The target is an antibiotic biosynthesis monooxygenase from Mucilaginibacter.

Target sequence: MSISVVASLECRRDAGNVLSAELRKLVIASQKEDGCINCQVYQSQDQPSHFFIEEEWADDAMLKKHRQTRHYKYFTHILPALLNHPADVKVHKRLN

Starting nanobody, numbered sequentially: EVQLVESGGGLVQAGGSLRLSCVASGIIFEDYFIAWYRQPPGNERDWVATINDEGRLFADSVKGRFTVSRDNAKNTLYLQMNSLEPEDTATYYCWDIYNKIWGQGTLVTVSS

Computed backbone of the complex, before any changes:
């Protein structure tokens, strides 16, 4: 059963371009992983400092493997410096 | 169940040092993301330091004064705080993004 991960991010002032670039790198690398069903990133039009990550992984094992990749570890390493608040990350089971 | 427990806080004079500990119990991920945050009185939580396999990063306000380390055998994250200033007064928390949990925090008060 697939696993959905949804993350809400609010960047610091002046960090939007950097966060956007790092999110694009994360998406490209994540899309190449086995078990990645979907990976998309979004920036709010109304609140440009707000970003949203939507991921779907084939199962828990693939999500755990994703979290061991160098691109994931690099991204999570630099992320707190770019955010006003800790990322809000939620894991879901897909119902359809 | 995963729990994070911070300790080592207290009252210290400006210019002094403290070492904080964050002990994790439950599911332990040695190469997982854990960070230090602090919440000054009347303010929101703010990032202090991060350590993982990629290295260590620090907020500009603490760079050069704080260091962070990890002892995987003890499941413990450390924050060494030197040259403390009154502005460092805050409750300090460790944060585990994988399990989305905070510790209860440990209060650091820096007197002038």
């Amino acid at each position: 059963m697939s696993i959905s991960v949804v993350a809400s991010l609010e960047c610091r002032r002046d960090a939007g371009n950097v966060l956007s670039a790092e999110l694009r790198k994360l998406v490209i690398a994540s899309q190449k992983e086995d078990g990645c069903i979907n990976c998309q990133v979004y920036q709010s039009q109304d609140q440009p400092s707000h970003f949203f990550i939507e991921e779907e992984w084939a199962d828990d094992a693939m999500l755990k493997k994703h979290r061991q990749t160098r691109h994931y570890k690099y991204f999570t390493h630099i992320l707190p410096a770019l955010l006003n608040h800790p990322a809000d990350v939620k894991v879901h089971k897909r119902l359809n | 169940e995963v729990q994070l427990v911070e300790s080592g806080g207290g009252l210290v004079q400006a210019g002094g040092s403290l070492r904080l500990s964050c002990v994790a119990s439950g599911i332990i991920f040695e190469d997982y993301f854990i960070a230090w945050y602090r919440q000054p009185p009347g303010n929101e939580r703010d990032w202090v330091a991060t350590i993982n396999d990629e290295g260590r990063l620090f907020a500009d306000s603490v760079k050069g004064r704080f260091t962070v380390s990890r002892d995987n055998a003890k499941n413990t994250l450390y924050l060494q705080m030197n040259s403390l200033e009154p502005e460092d007064t805050a409750t300090y928390y460790c944060w585990d993004i994988y399990n989305k949990i905070w510790g209860q925090g440990t209060l650091v008060t820096v007197s002038s």

All structures and effects on binding described here come from a model's predictions, not from measurement.

## Position 52

What happens when N52E puts a charge into the binder's CDR2? Predicted affinity decreases, so the starting design remains the template. N52 lies against target H77, hydrogen bonding to it and to the K73 backbone. With glutamate, which is longer and lacks the amide donor, the binder cannot be placed reliably.

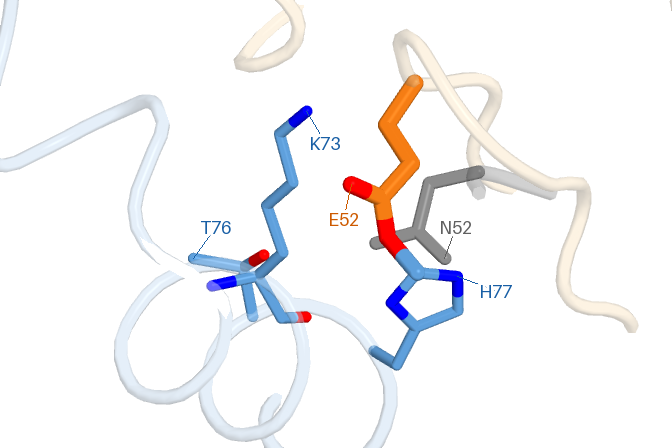
N52E beside target K73, T76 and H77, with the old side chain gray, the new one orange and target residues blue. Only one of the repeated predictions is pictured each time, with dashes for its possible hydrogen bonds; the discussion ignores those that don't recur across predictions.

## Positions 33 and 100

How does F33N/K100R fare? Predicted affinity increases greatly, and this variant becomes the template. In CDR1, F33 rested on target T76, H77 and P80, whereas N33 keeps only T76 and hydrogen bonds to it. In CDR3, R100 retains contact with target V89 and adds a backbone hydrogen bond, despite the like charge of target R67 nearby. Either mutation could drive the gain.

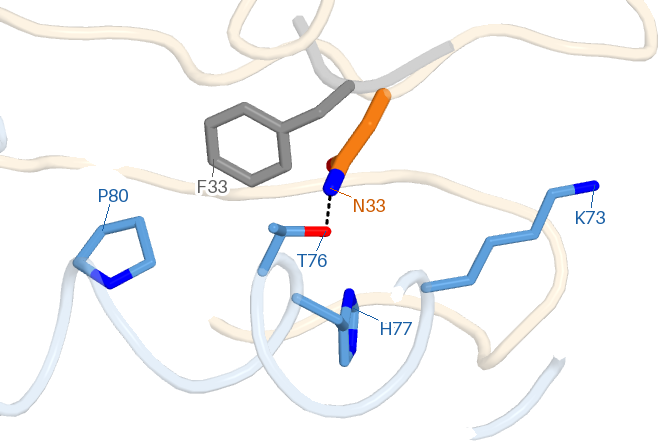
F33N with target K73, T76, H77 and P80.

## Positions 29, 52, 54 and 56

What does F29S/N52S/E54V/R56T do? It is predicted to be beneficial and is carried forward. The smaller S52 still hydrogen bonds to target H77, and V54 covers target K73, Y74 and H77 as glutamate did, perhaps at less cost in shedding water. Binder positions 29 and 56 make little or no contact, while T50's packing and R100's bond to target V89 are lost. No single mutation can be credited.

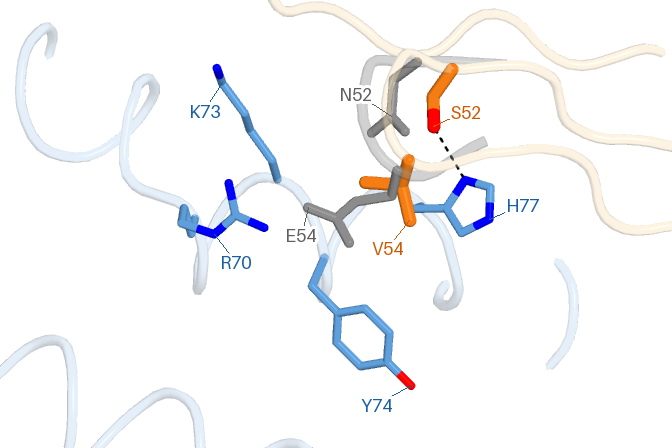
E54V and N52S with target R70, K73, Y74 and H77.

## Tyrosine at 57

Does L57Y suit CDR2? It is predicted to be deleterious. Tyrosine keeps leucine's contacts with target H77 and I78 and also reaches A81, so the ring may fit poorly despite touching more.

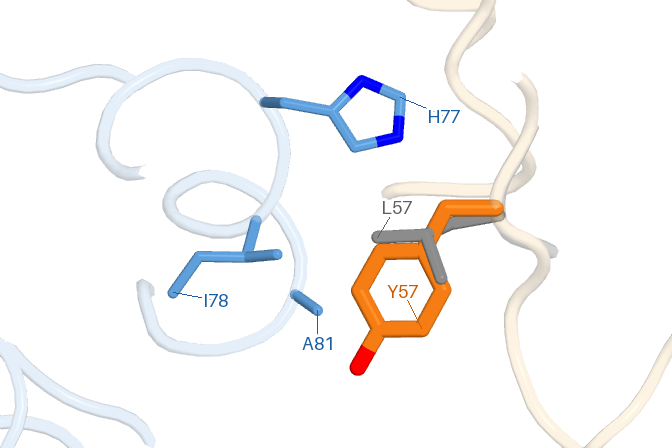
L57Y with target H77, I78 and A81.

## Histidine at 55

What if G55H adds a side chain to CDR2? Predicted affinity decreases sharply. Glycine only grazed target H77. Now H55 and binder T50 press against it, while binder V54 loses target Y74 and H77, suggesting a disturbed loop.

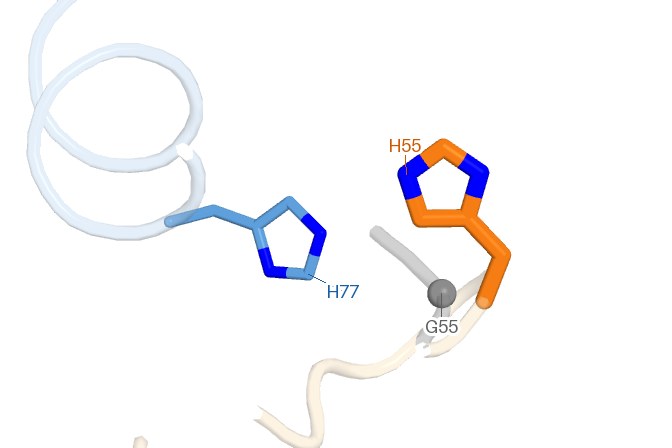
G55H beside target H77.

## Positions 50 and 57

How do the conservative mutations T50S/L57I compare with the template? Predicted affinity decreases. S50, like threonine, hardly reaches target H77 and P80, and I57 retains target H77 and I78. The contacts do not explain the loss.

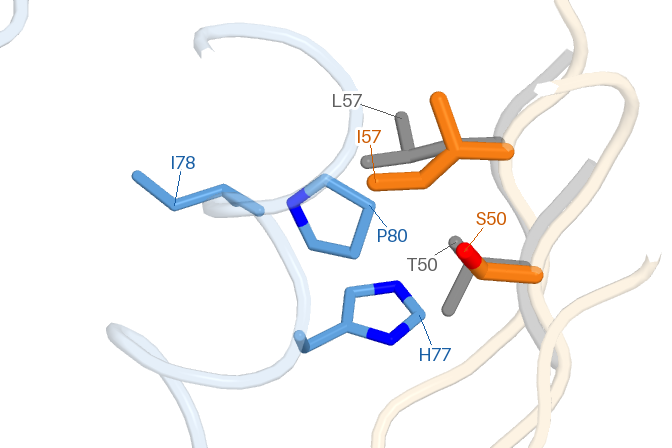
T50S and L57I with target H77, I78 and P80.

## Phenylalanine at 57

What about L57F, a ring without the hydroxyl? It is predicted to be strongly deleterious. Like tyrosine, it adds target A81 to the H77 and I78 contacts, which suggests that the trouble lies in aromatic bulk.

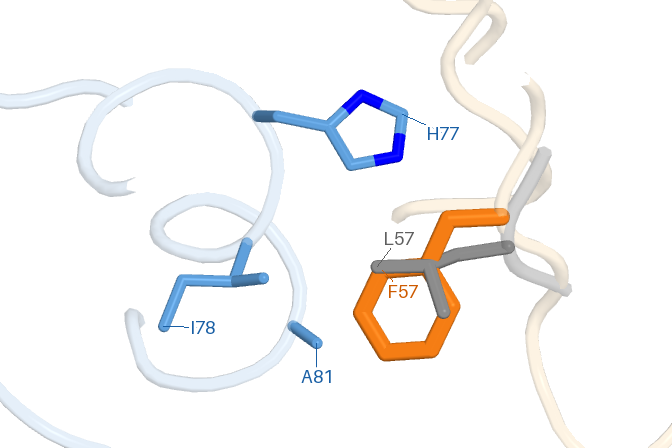
L57F with target H77, I78 and A81.

## Position 97

What follows when I97Q makes CDR3 more polar? Predicted affinity increases, giving a new template. Isoleucine only skimmed target T76 and P80, but glutamine settles against T76 and hydrogen bonds to its backbone. Binder Y98 shifts from target R67 to Y72 and T76, bonding to the latter. This anchoring plausibly outweighs binder L57's lost contact with target H77.

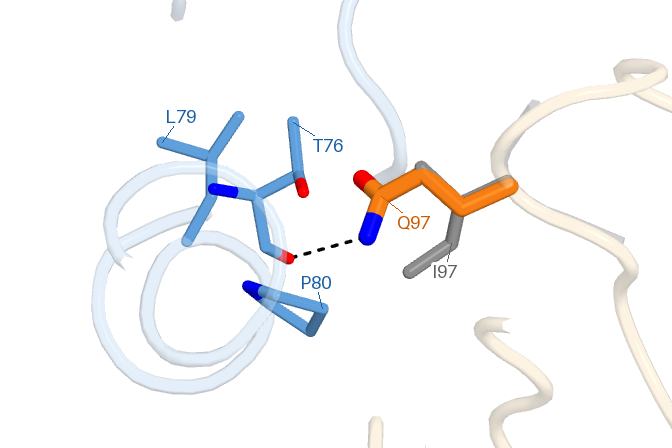
I97Q with target T76, L79 and P80.

## Positions 33, 52, 56 and 97

How does N33F/S52N/T56R/Q97E, three reversions and a new acid, perform? The set is predicted to be deleterious. F33 and N52 recover most of their earlier contacts, but positions 33 and 97 both lose hydrogen bonds to the target T76 backbone, and binder Y98 leaves target Y72 and T76. Removing those two amides may be the cause.

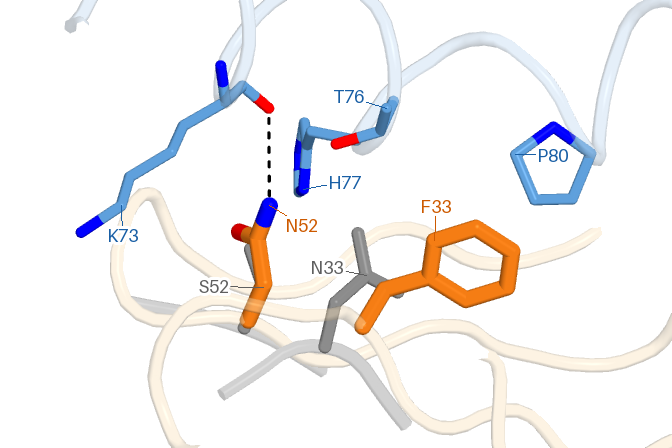
S52N and N33F with target K73, T76, H77 and P80.

## Positions 53 and 57

What is the effect of D53K/L57V in CDR2? Predicted affinity decreases steeply, and no dependable complex emerges. D53 formed a salt bridge with target K73, and L57 leaned on target I78. Lysine may be repelled and valine may be too short, but their effects cannot be separated.

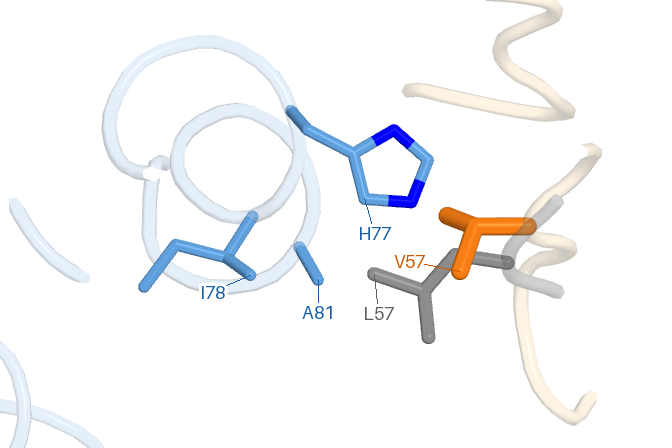
L57V with target H77, I78 and A81.

## Asparagine at 53

What if D53N simply removes the charge? This is predicted to be neutral, and the template keeps D53. The salt bridge with target K73 fades to a glancing contact, so it appears dispensable.

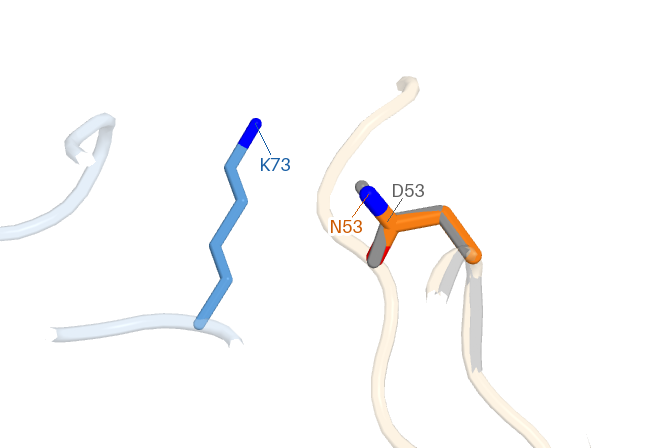
D53N beside target K73.

## Positions 50 and 100

Where does T50N/R100K lead? It brings a large decrease in predicted affinity. N50 gains hydrogen bonds to target H77 and its backbone. K100 keeps target V89 but lacks the bond that the template's R100 now makes to the target A87 backbone. That loss, or crowding at position 50, may be responsible.

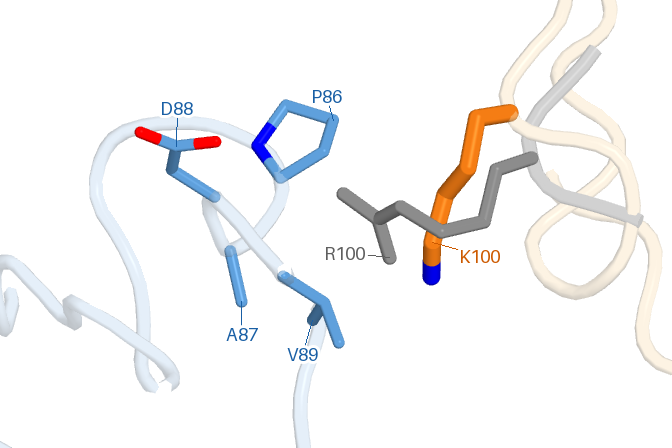
R100K with target P86, A87, D88 and V89.

## Positions 31, 33, 52 and 98

What comes of changing all three CDRs with D31E/N33G/S52R/Y98A? The variant is predicted to be highly deleterious, and its placement is uncertain. In the template, D31 bonds to target Q68 and K73, N33 and Y98 to target T76, and S52 to target H77. Glycine and alanine remove bonding groups and arginine may not fit, though no mutation can be singled out.

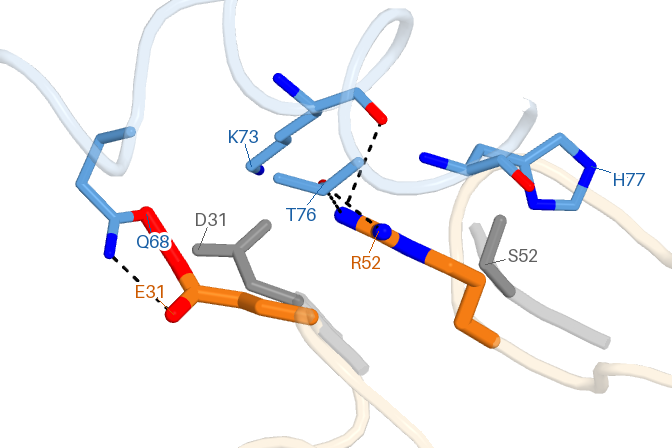
D31E and S52R with target Q68, K73, T76 and H77.

## Position 98

How does CDR3 respond to Y98Q? Predicted affinity is essentially unchanged, and the template stays. Glutamine gives up tyrosine's contacts with target Y72 and T76 and merely brushes Q68. Binder N33 gains a hydrogen bond to target T76, which may compensate.

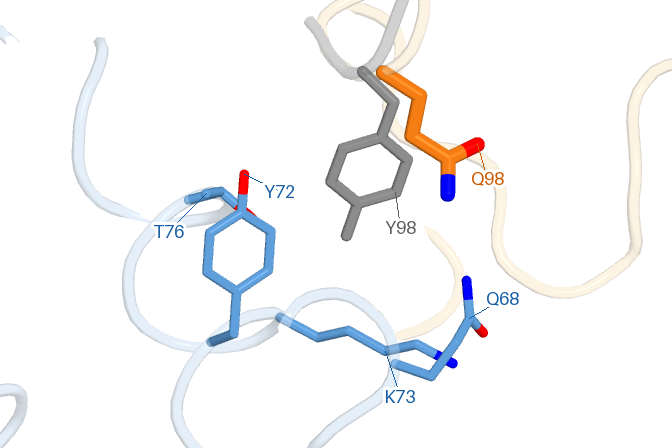
Y98Q with target Q68, Y72, K73 and T76.

## Positions 57 and 100

What do the two rings of L57F/R100Y bring? Predicted affinity decreases markedly. F57 again extends to target A81, while Y100 keeps target V89 but loses the A87 backbone bond. Since L57F was already costly in an earlier template, the share due to R100Y is unclear.

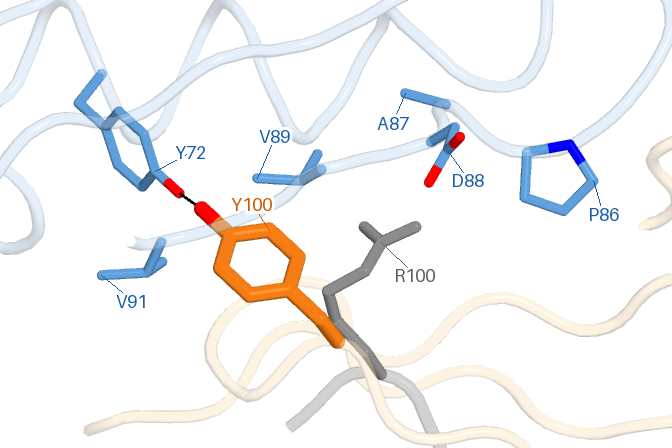
R100Y with target Y72, P86, A87, D88, V89 and V91.

## Positions 55 and 100

How does G55Y/R100V turn out? It is predicted to be severely deleterious, with no convincing binding arrangement. Tyrosine adds bulk near target H77, and valine's side chain cannot replace arginine's bond to target A87. Either could contribute.

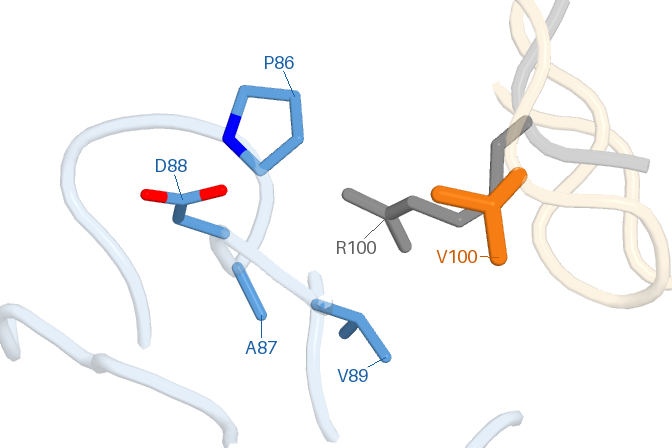
R100V with target P86, A87, D88 and V89.

## Arginine at 55

What does a flexible side chain do in G55R? Predicted affinity decreases greatly. Like glycine, R55 scarcely meets target H77, yet binder D53 loses its salt bridge and binder V54 loses target K73 and H77. Glycine may permit a loop shape that larger residues disrupt.

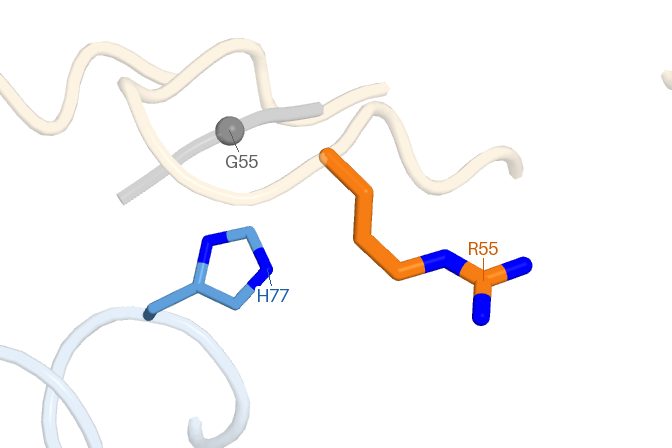
G55R beside target H77.

## What the target favors

The best design carries F29S/F33N/N52S/E54V/R56T/I97Q/K100R, and its predicted affinity is far above that of the starting nanobody.

Its sequence: EVQLVESGGGLVQAGGSLRLSCVASGIISEDYNIAWYRQPPGNERDWVATISDVGTLFADSVKGRFTVSRDNAKNTLYLQMNSLEPEDTATYYCWDQYNRIWGQGTLVTVSS

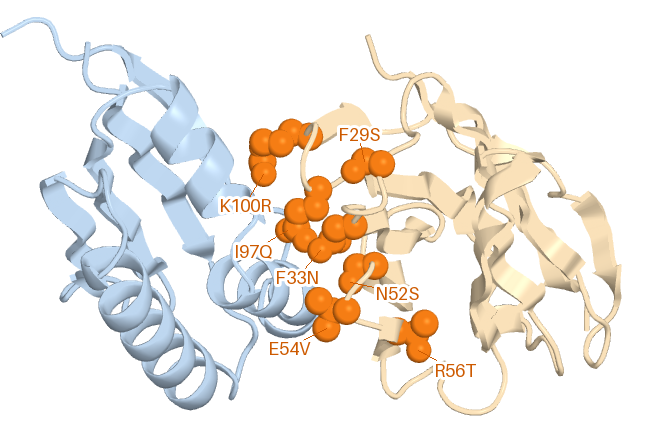
The whole final complex, with the target pale blue, the binder pale orange and side chains that differ from the start as orange spheres.

The predictions favor hydrogen bond donors that reach the target backbone: amides at binder positions 33 and 97 for helical T76, and arginine at 100 for A87 in a loop. Of these, only Q97 is supported by a single mutation.

Along the target helix from K73 to I78, they favor a compact CDR2, with a small polar S52, nonpolar V54, glycine at 55 and leucine at 57. The framework supplies further contacts, untested by mutation: W47 lies on target P80 and A81, binder Y37, W95 and W102 meet target P86, and binder D46 pairs with target R12.

Binder positions 53 and 98 tolerate asparagine and glutamine, respectively. The predictions disfavor glutamate at 52, bulky residues at 55 and aromatic rings at 57, even where the new side chain touches more of the target.